Client: The target is a DUF3224 domain-containing protein from Pseudomonas, possibly a single domain of it: MTTNKKKSDARMVGTIIVNTPSSVTFTEVNATLFNSDGNNASGGFLQGGLKAWKRGKKDDAAIFIGFPAAQAGSDMKTFQYPGDFDGPSIRWVFIDKEGKHHSVNTGTITIEFGRFFSFFKGVYSFADTEGQVVRGSFDVRYVE

The starting design is an 88-residue minibinder: EEEERRRIRRLQRDAIEKLIKDIEEQLEEIQNAGDDSPESREVLKKFEYMAKAFLYYLAPFDDEASKKLSKRAKKVLKRVQSLLREME

The predicted pose of the binder on its target:
């Protein structure tokens, strides 16, 4: 067995799933927080497929889904894009395997935050700028 | 509880370091190819956002590891911004 000395360095496990408009499962996942003190964050985003760009490589879909100011360890909450996004944020986008960008017009994310933001679990749905719905789920966490 | 907070914070920083390394590699590829396509431009805009987010996350920490990582994130940000200007 080949063990990675830095334990894969990504140090998040789980999935981000797109069910619509096409079926994609991201296992290269991460979450980034803005201004977190461990109890509160000014916002953040989930991402799948960081290596979406490589010259000559056609395969990598990607997804970026944001959340606004949040409290760690809270019960599941629903947020509306853009209406609940007053602070730092990233625009949501799904890039499919053909390279088509589905950029958010309006959307929702329902998300539960683990203690100290140790995990992020929930569902999302958004309409892109052409009216196409992008919808799916996620369950990601930091590991040793 | 305080130990768990510190553990999670360390994992979050390690994830940021991994992302910075991945972005550095992809910037090298874009730059070496001279790629100025609309697709590479969109990727660079996302890298700019990510680098700014990393700086926001790292800003409150004064330990040496966080300072070094913040310097790397700043270099990434400036490199991305320079490439975006060249594509104008």
């Amino acid at each position: 067995m080949t063990t990675n000395k830095k334990k894969s360095d990504a140090r998040m496990v789980g999935t981000i799933i797109v069910n619509t408009p096409s079926s994609v499962t991201f296992t290269e996942v991460n979450a980034t927080l803005f201004n977190s003190d461990g109890n509160n964050a000014s916002g953040g985003f989930l991402q799948g497929g960081l290596k979406a760009w490589k010259r000559g490589k056609k395969d990598d879909a990607a997804i970026f889904i944001g959340f606004p100011a949040a409290q760690a360890g809270s019960d599941m909450k629903t947020f509306q894009y853009p209406g609940d996004f007053d602070g730092p944020s990233i625009r949501w986008v799904f890039i499919d395997k053909e390279g088509k960008h589905h950029s958010v017009n309006t959307g929702t994310i329902t998300i539960e935050f683990g203690r100290f933001f140790s995990f992020f679990k929930g569902v999302y749905s958004f309409a892109d700028t052409e009216g196409q719905v992008v919808r799916g789920s996620f369950d990601v966490r930091y590991v040793e | 509880e305080e130990e768990e907070r510190r553990r999670i914070r360390r994992l979050q920083r390690d994830a940021i370091e991994k992302l910075i390394k991945d972005i550095e590699e992809q910037l090298e590829e874009i730059q070496n190819a001279g790629d100025d396509s609309p697709e590479s431009r969109e990727v660079l805009k996302k890298f700019e956002y990510m680098a700014k987010a990393f700086l926001y996350y790292l800003a409150p920490f004064d330990d040496e590891a966080s300072k070094k990582l913040s310097k790397r994130a700043k270099k990434v940000l400036k490199r991305v911004q320079s490439l975006l200007r060249e594509m104008e």

Where does it sit?

Consultant: Two binder helices lie across target strands carrying F34, F45 and Y142, and loops including N35 to G38, L50 to W53 and R115 to S118. All structures and binding effects here are computed, not measured. Each step is compared with the baseline, the best design so far.

Client: The first step changes D to N at position 35, a loop residue without steady target contact, and F to L at position 54, which rests on target T32 from helix 2. Does that leave binding intact?

Consultant: No, predicted binding is impaired. L54 only grazes T32, and the binder's N35 makes no lasting contact. Either change could be responsible.

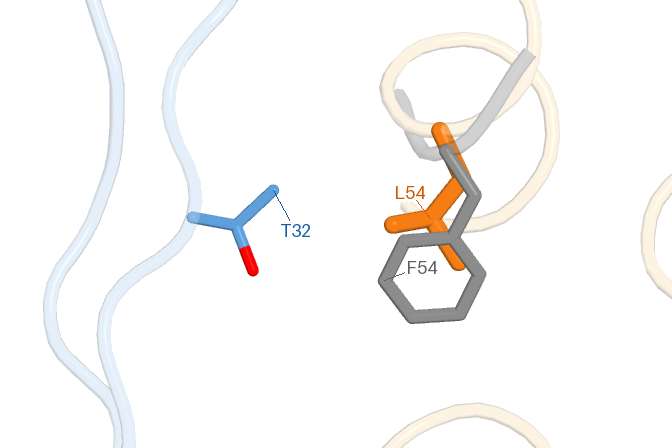
F to L at position 54 beside target T32, with the old side chain gray, the new one orange and target residues blue. The close-ups each come from a single predicted structure, whose polar contacts are dashed; the text follows the consensus of the predictions, so the two can differ.

Client: In helix 1, E4 and I8 lean on target F116, and I8 also on S118. With E to S at position 4 and I to M at position 8, is binding more or less avid?

Consultant: Far less avid, by prediction, and no reliable pose emerges. Disturbing both contacts with F116 may remove an anchor.

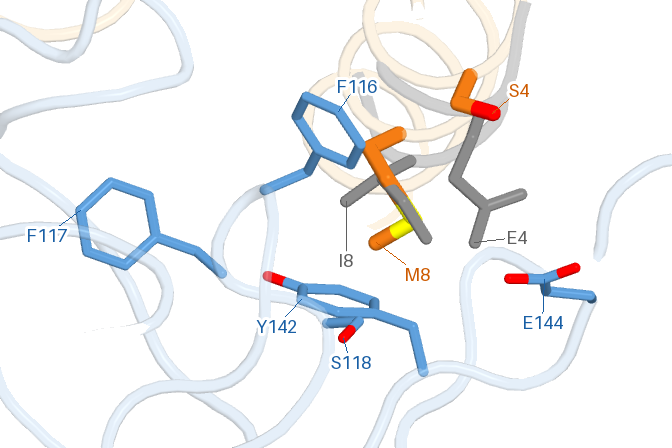
E to S at position 4 and I to M at position 8, near target F116 and S118.

Client: Back at target T32, does F to M at position 54 make the binder stickier?

Consultant: No, it is modelled as about equally sticky, so the baseline stays. M54 hardly reaches T32, while binder A15 gains a backbone hydrogen bond to target N30. Close packing on T32 appears dispensable.

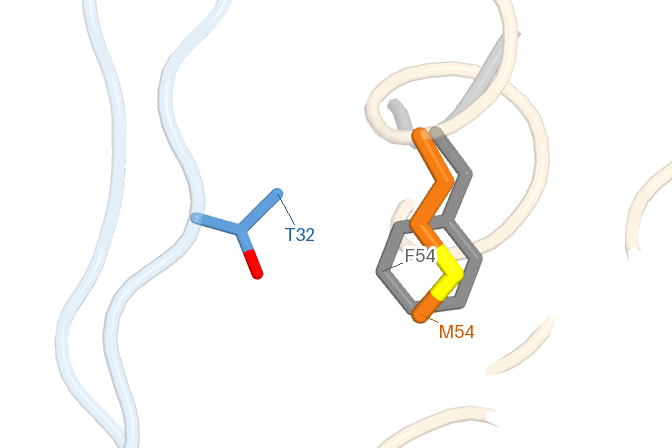
F to M at position 54, beside target T32.

Client: A33, in helix 1, touches target R55. Does binding survive A to V at position 33?

Consultant: Yes, it is essentially untouched in the prediction. V33 has no steady partner, and gains and losses elsewhere may cancel. The change is not kept.

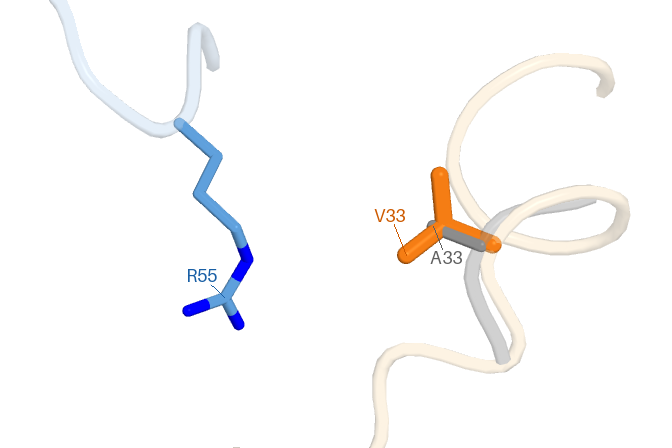
A to V at position 33, beside target R55.

Client: L11 lies against target Y142, V143 and E144, while Y56 grazes target N35. How avid is binding with L to Y at position 11 and Y to W at position 56?

Consultant: Much less avid in the model, with no dependable pose. Either larger ring might crowd the interface.

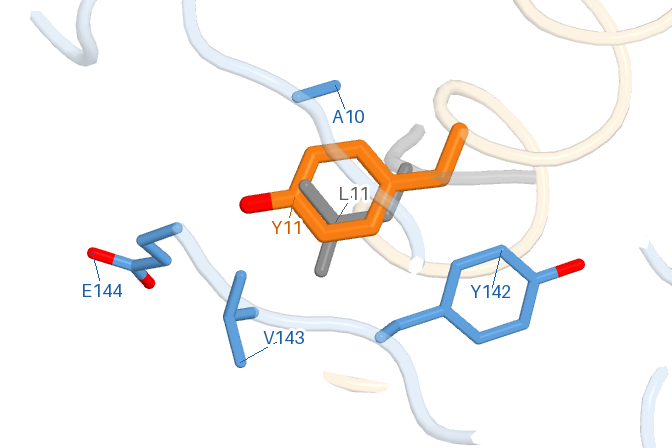
L to Y at position 11, near target Y142, V143 and E144.

Client: In helix 2, K46 brushes target V93 and A53 sits on target F34. Do K to R at position 46 and A to E at position 53 make it stickier?

Consultant: No, it is predicted to be less sticky. R46 reaches target F64, and E53 stays on F34. A carboxylate may suit that hydrophobic ring poorly, though the changes are not separated.

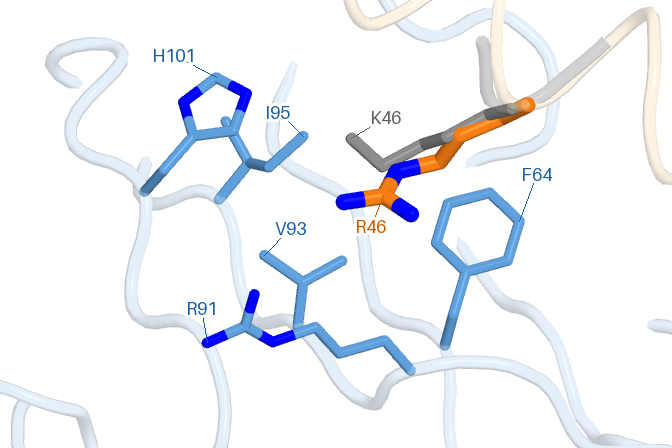
K to R at position 46, near target F64 and V93.

Client: In helix 1, Q12 hydrogen-bonds to the backbone of target F116 and F117 and touches Y142; I30 has no steady partner. Do Q to F at position 12 and I to V at position 30 preserve binding?

Consultant: No, computed binding suffers. F12 nestles among target L33, F117, F120 and Y142, and V30 meets target W53. The extra packing probably cannot repay the lost hydrogen bonds.

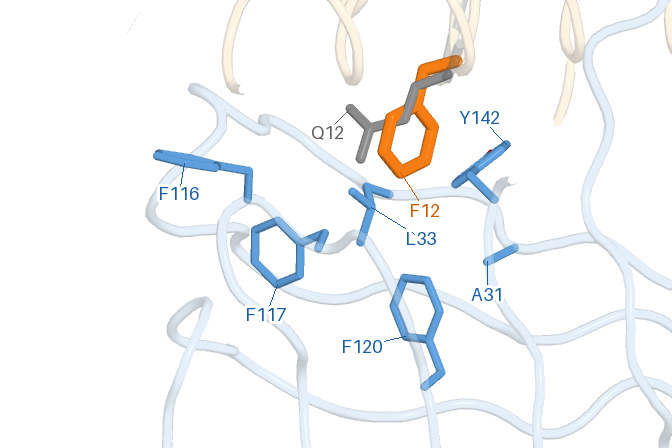
Q to F at position 12, among target L33, F116, F117, F120 and Y142.

Client: Next come V to A at position 43, which contacts target W53, and Y to S at position 56, which skims target N35. More or less avid?

Consultant: More avid, by prediction, and both changes enter the baseline. A43 still touches W53, while S56 hydrogen-bonds to N35, including its backbone. A short hydroxyl side chain plausibly fits this polar spot better, though A43 may contribute.

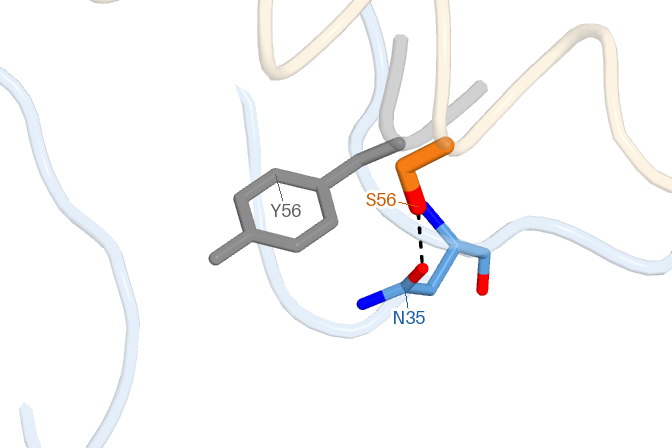
Y to S at position 56, beside target N35.

Client: E4 now forms a salt bridge with target R115, and both E4 and R5 touch target F116. Do E to Q at position 4 and R to N at position 5 make it stickier?

Consultant: No, far less sticky in the model. Both still touch F116, but the salt bridge disappears, as do binder Q12's backbone bonds. The charge pair may help hold helix 1 in place.

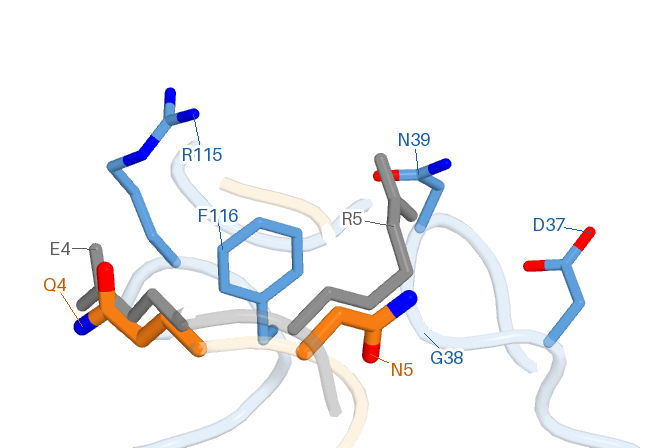
E to Q at position 4 and R to N at position 5, near target R115 and F116.

Client: M50, in helix 2, rests on target F45. Does M to K at position 50 leave binding intact?

Consultant: No, predicted binding drops sharply. K50 leaves F45 and only skims target Q47 and L50. The ring likely needs a well-fitting nonpolar partner.

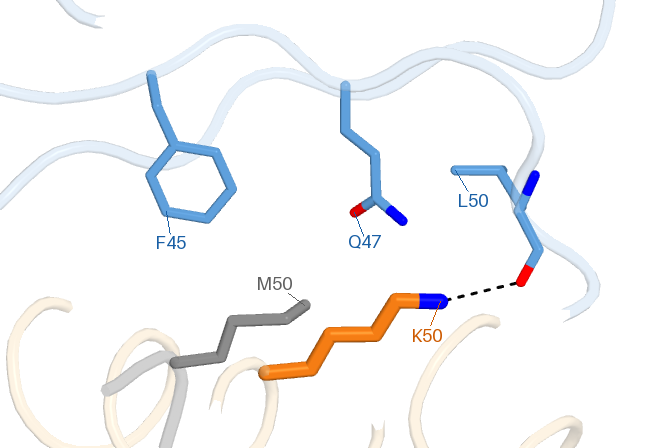
M to K at position 50, near target F45, Q47 and L50.

Client: Take Q to L at position 12, which bonds to the target backbone, with M to F at position 50, over target F45. More or less avid?

Consultant: Far less avid, as computed, without a trustworthy pose. Leucine's side chain cannot hydrogen-bond, and rigid phenylalanine may not fit where flexible methionine does. Either could explain it.

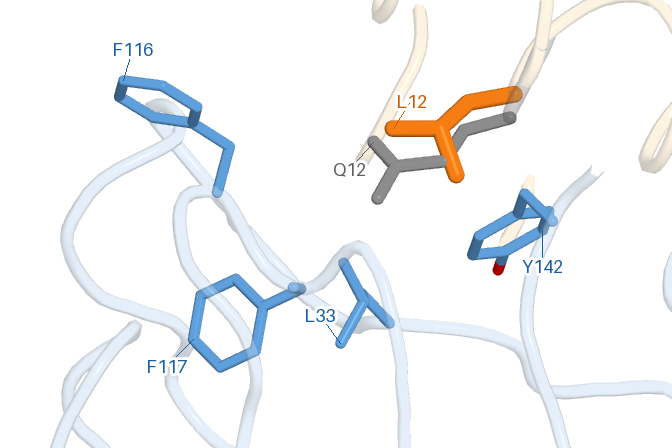
Q to L at position 12, laid onto the earlier design's pose, near target F116, F117 and Y142.

Client: R9 touches target D37 and bonds to its backbone, while E29 grazes target R55. Is it stickier with R to H at position 9 and E to R at position 29?

Consultant: No, it is expected to be much less sticky. H9 loses steady contact, perhaps being too short. R29 only brushes target W53 and K54, and this basic stretch may repel it.

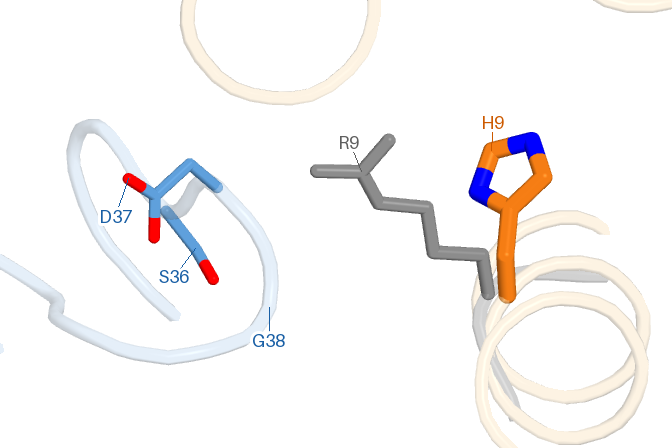
R to H at position 9, near target S36, D37 and G38.

Client: S56 hydrogen-bonds to target N35. Does binding withstand S to K at position 56?

Consultant: No, it weakens in the prediction. K56 scarcely touches N35, and binder R9 lets go of target D37. Lysine is presumably too long to reproduce serine's bonds.

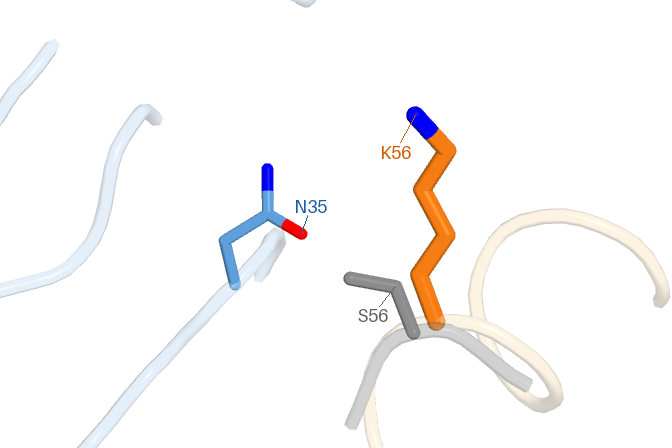
S to K at position 56, beside target N35.

Client: In helix 2, E39 skims target W53 and Y57 touches target S36. With E to Y at position 39 and Y to F at position 57, is binding more or less avid?

Consultant: More avid, by prediction, and both join the baseline. Y39 lies against target R55 and H101, and F57 against target L33. Tyrosine's broad ring suits those flat side chains, and phenylalanine suits leucine, so either may help.

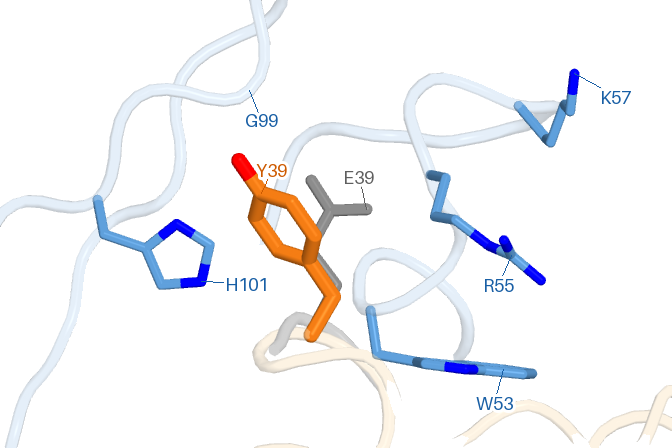
E to Y at position 39, near target W53, R55 and H101.

Client: S40, in helix 2, only brushes target W53. Does S to A at position 40 make it stickier?

Consultant: Yes, it is modelled as stickier and becomes the baseline. A40 still hardly touches W53, so its own contacts do not explain this. Binder Q26 gains bonds to the backbone of target A52 and W53, and binder E1 pairs with target R115. Alanine may steady the helix.

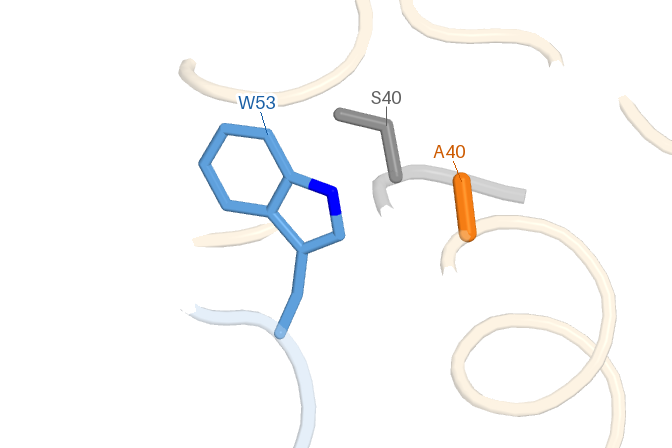
S to A at position 40, beside target W53.

Client: Besides those bonds, Q26 touches target K51, and E29 now rests on target W53. Do Q to E at position 26 and E to H at position 29 leave binding intact?

Consultant: No, computed binding is impaired. E26 forms a salt bridge with target R55, and H29 hydrogen-bonds to it. Those gains seem not to offset losing the backbone bonds and binder I30's and D35's contacts with W53.

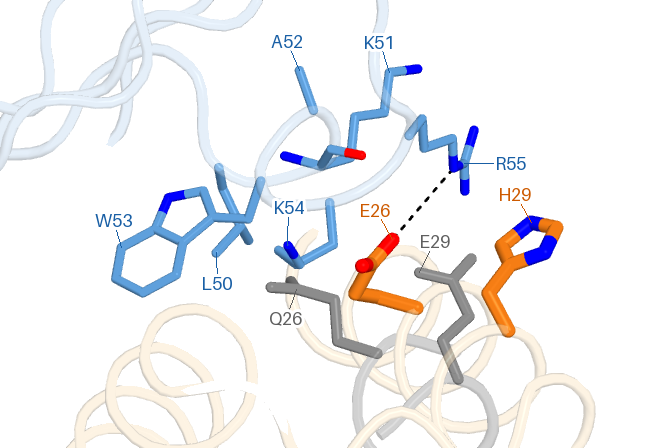
Q to E at position 26 and E to H at position 29, near target A52, W53 and R55.

Client: R5 touches target F116 and now bonds to target D37's backbone; Q12 still holds the backbone of F116 and F117. How avid is binding with R to K at position 5 and Q to K at position 12?

Consultant: Less avid, by prediction. K5 keeps F116 but loses D37, and K12 bonds only to F116. Lysine donates hydrogen bonds but, unlike glutamine, cannot accept them, which may matter here.

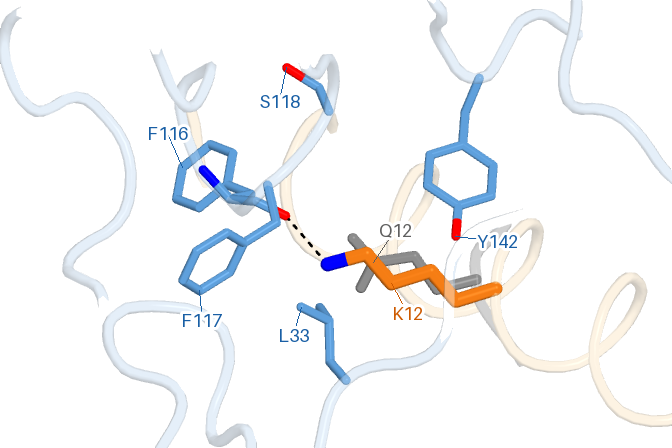
Q to K at position 12, near target F116, F117 and Y142.

Client: Which design is best overall?

Consultant: The one with Y39, A40, A43, S56 and F57. It is predicted to bind far better than the start, with a confidently modelled interface: EEEERRRIRRLQRDAIEKLIKDIEEQLEEIQNAGDDSPYAREALKKFEYMAKAFLSFLAPFDDEASKKLSKRAKKVLKRVQSLLREME

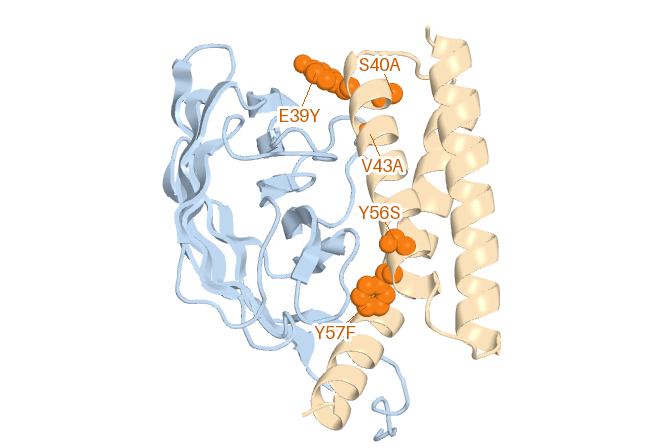
The final complex, with the target pale blue, the binder pale orange and side chains that differ from the start as orange spheres.

Client: So what does this target want?

Consultant: On helix 1, the predictions favor an acid at position 4 for target R115, aliphatic I8 and L11 against target F116 and Y142, arginines at 5 and 9 near target D37, and glutamines at 12 and 26 for backbone hydrogen bonds.

On helix 2, they favor methionine at 50 on target F45, with Y49 and small A53 against target F34. They also favor serine at 56 for target N35, alanines at 40 and 43, tyrosine at 39 and phenylalanine at 57. Since most changes come in pairs, several of these preferences remain tentative.

The predictions argue against charges facing F34 or F45, long or bulky side chains at 56, and trading backbone hydrogen bonds for extra packing or a salt bridge.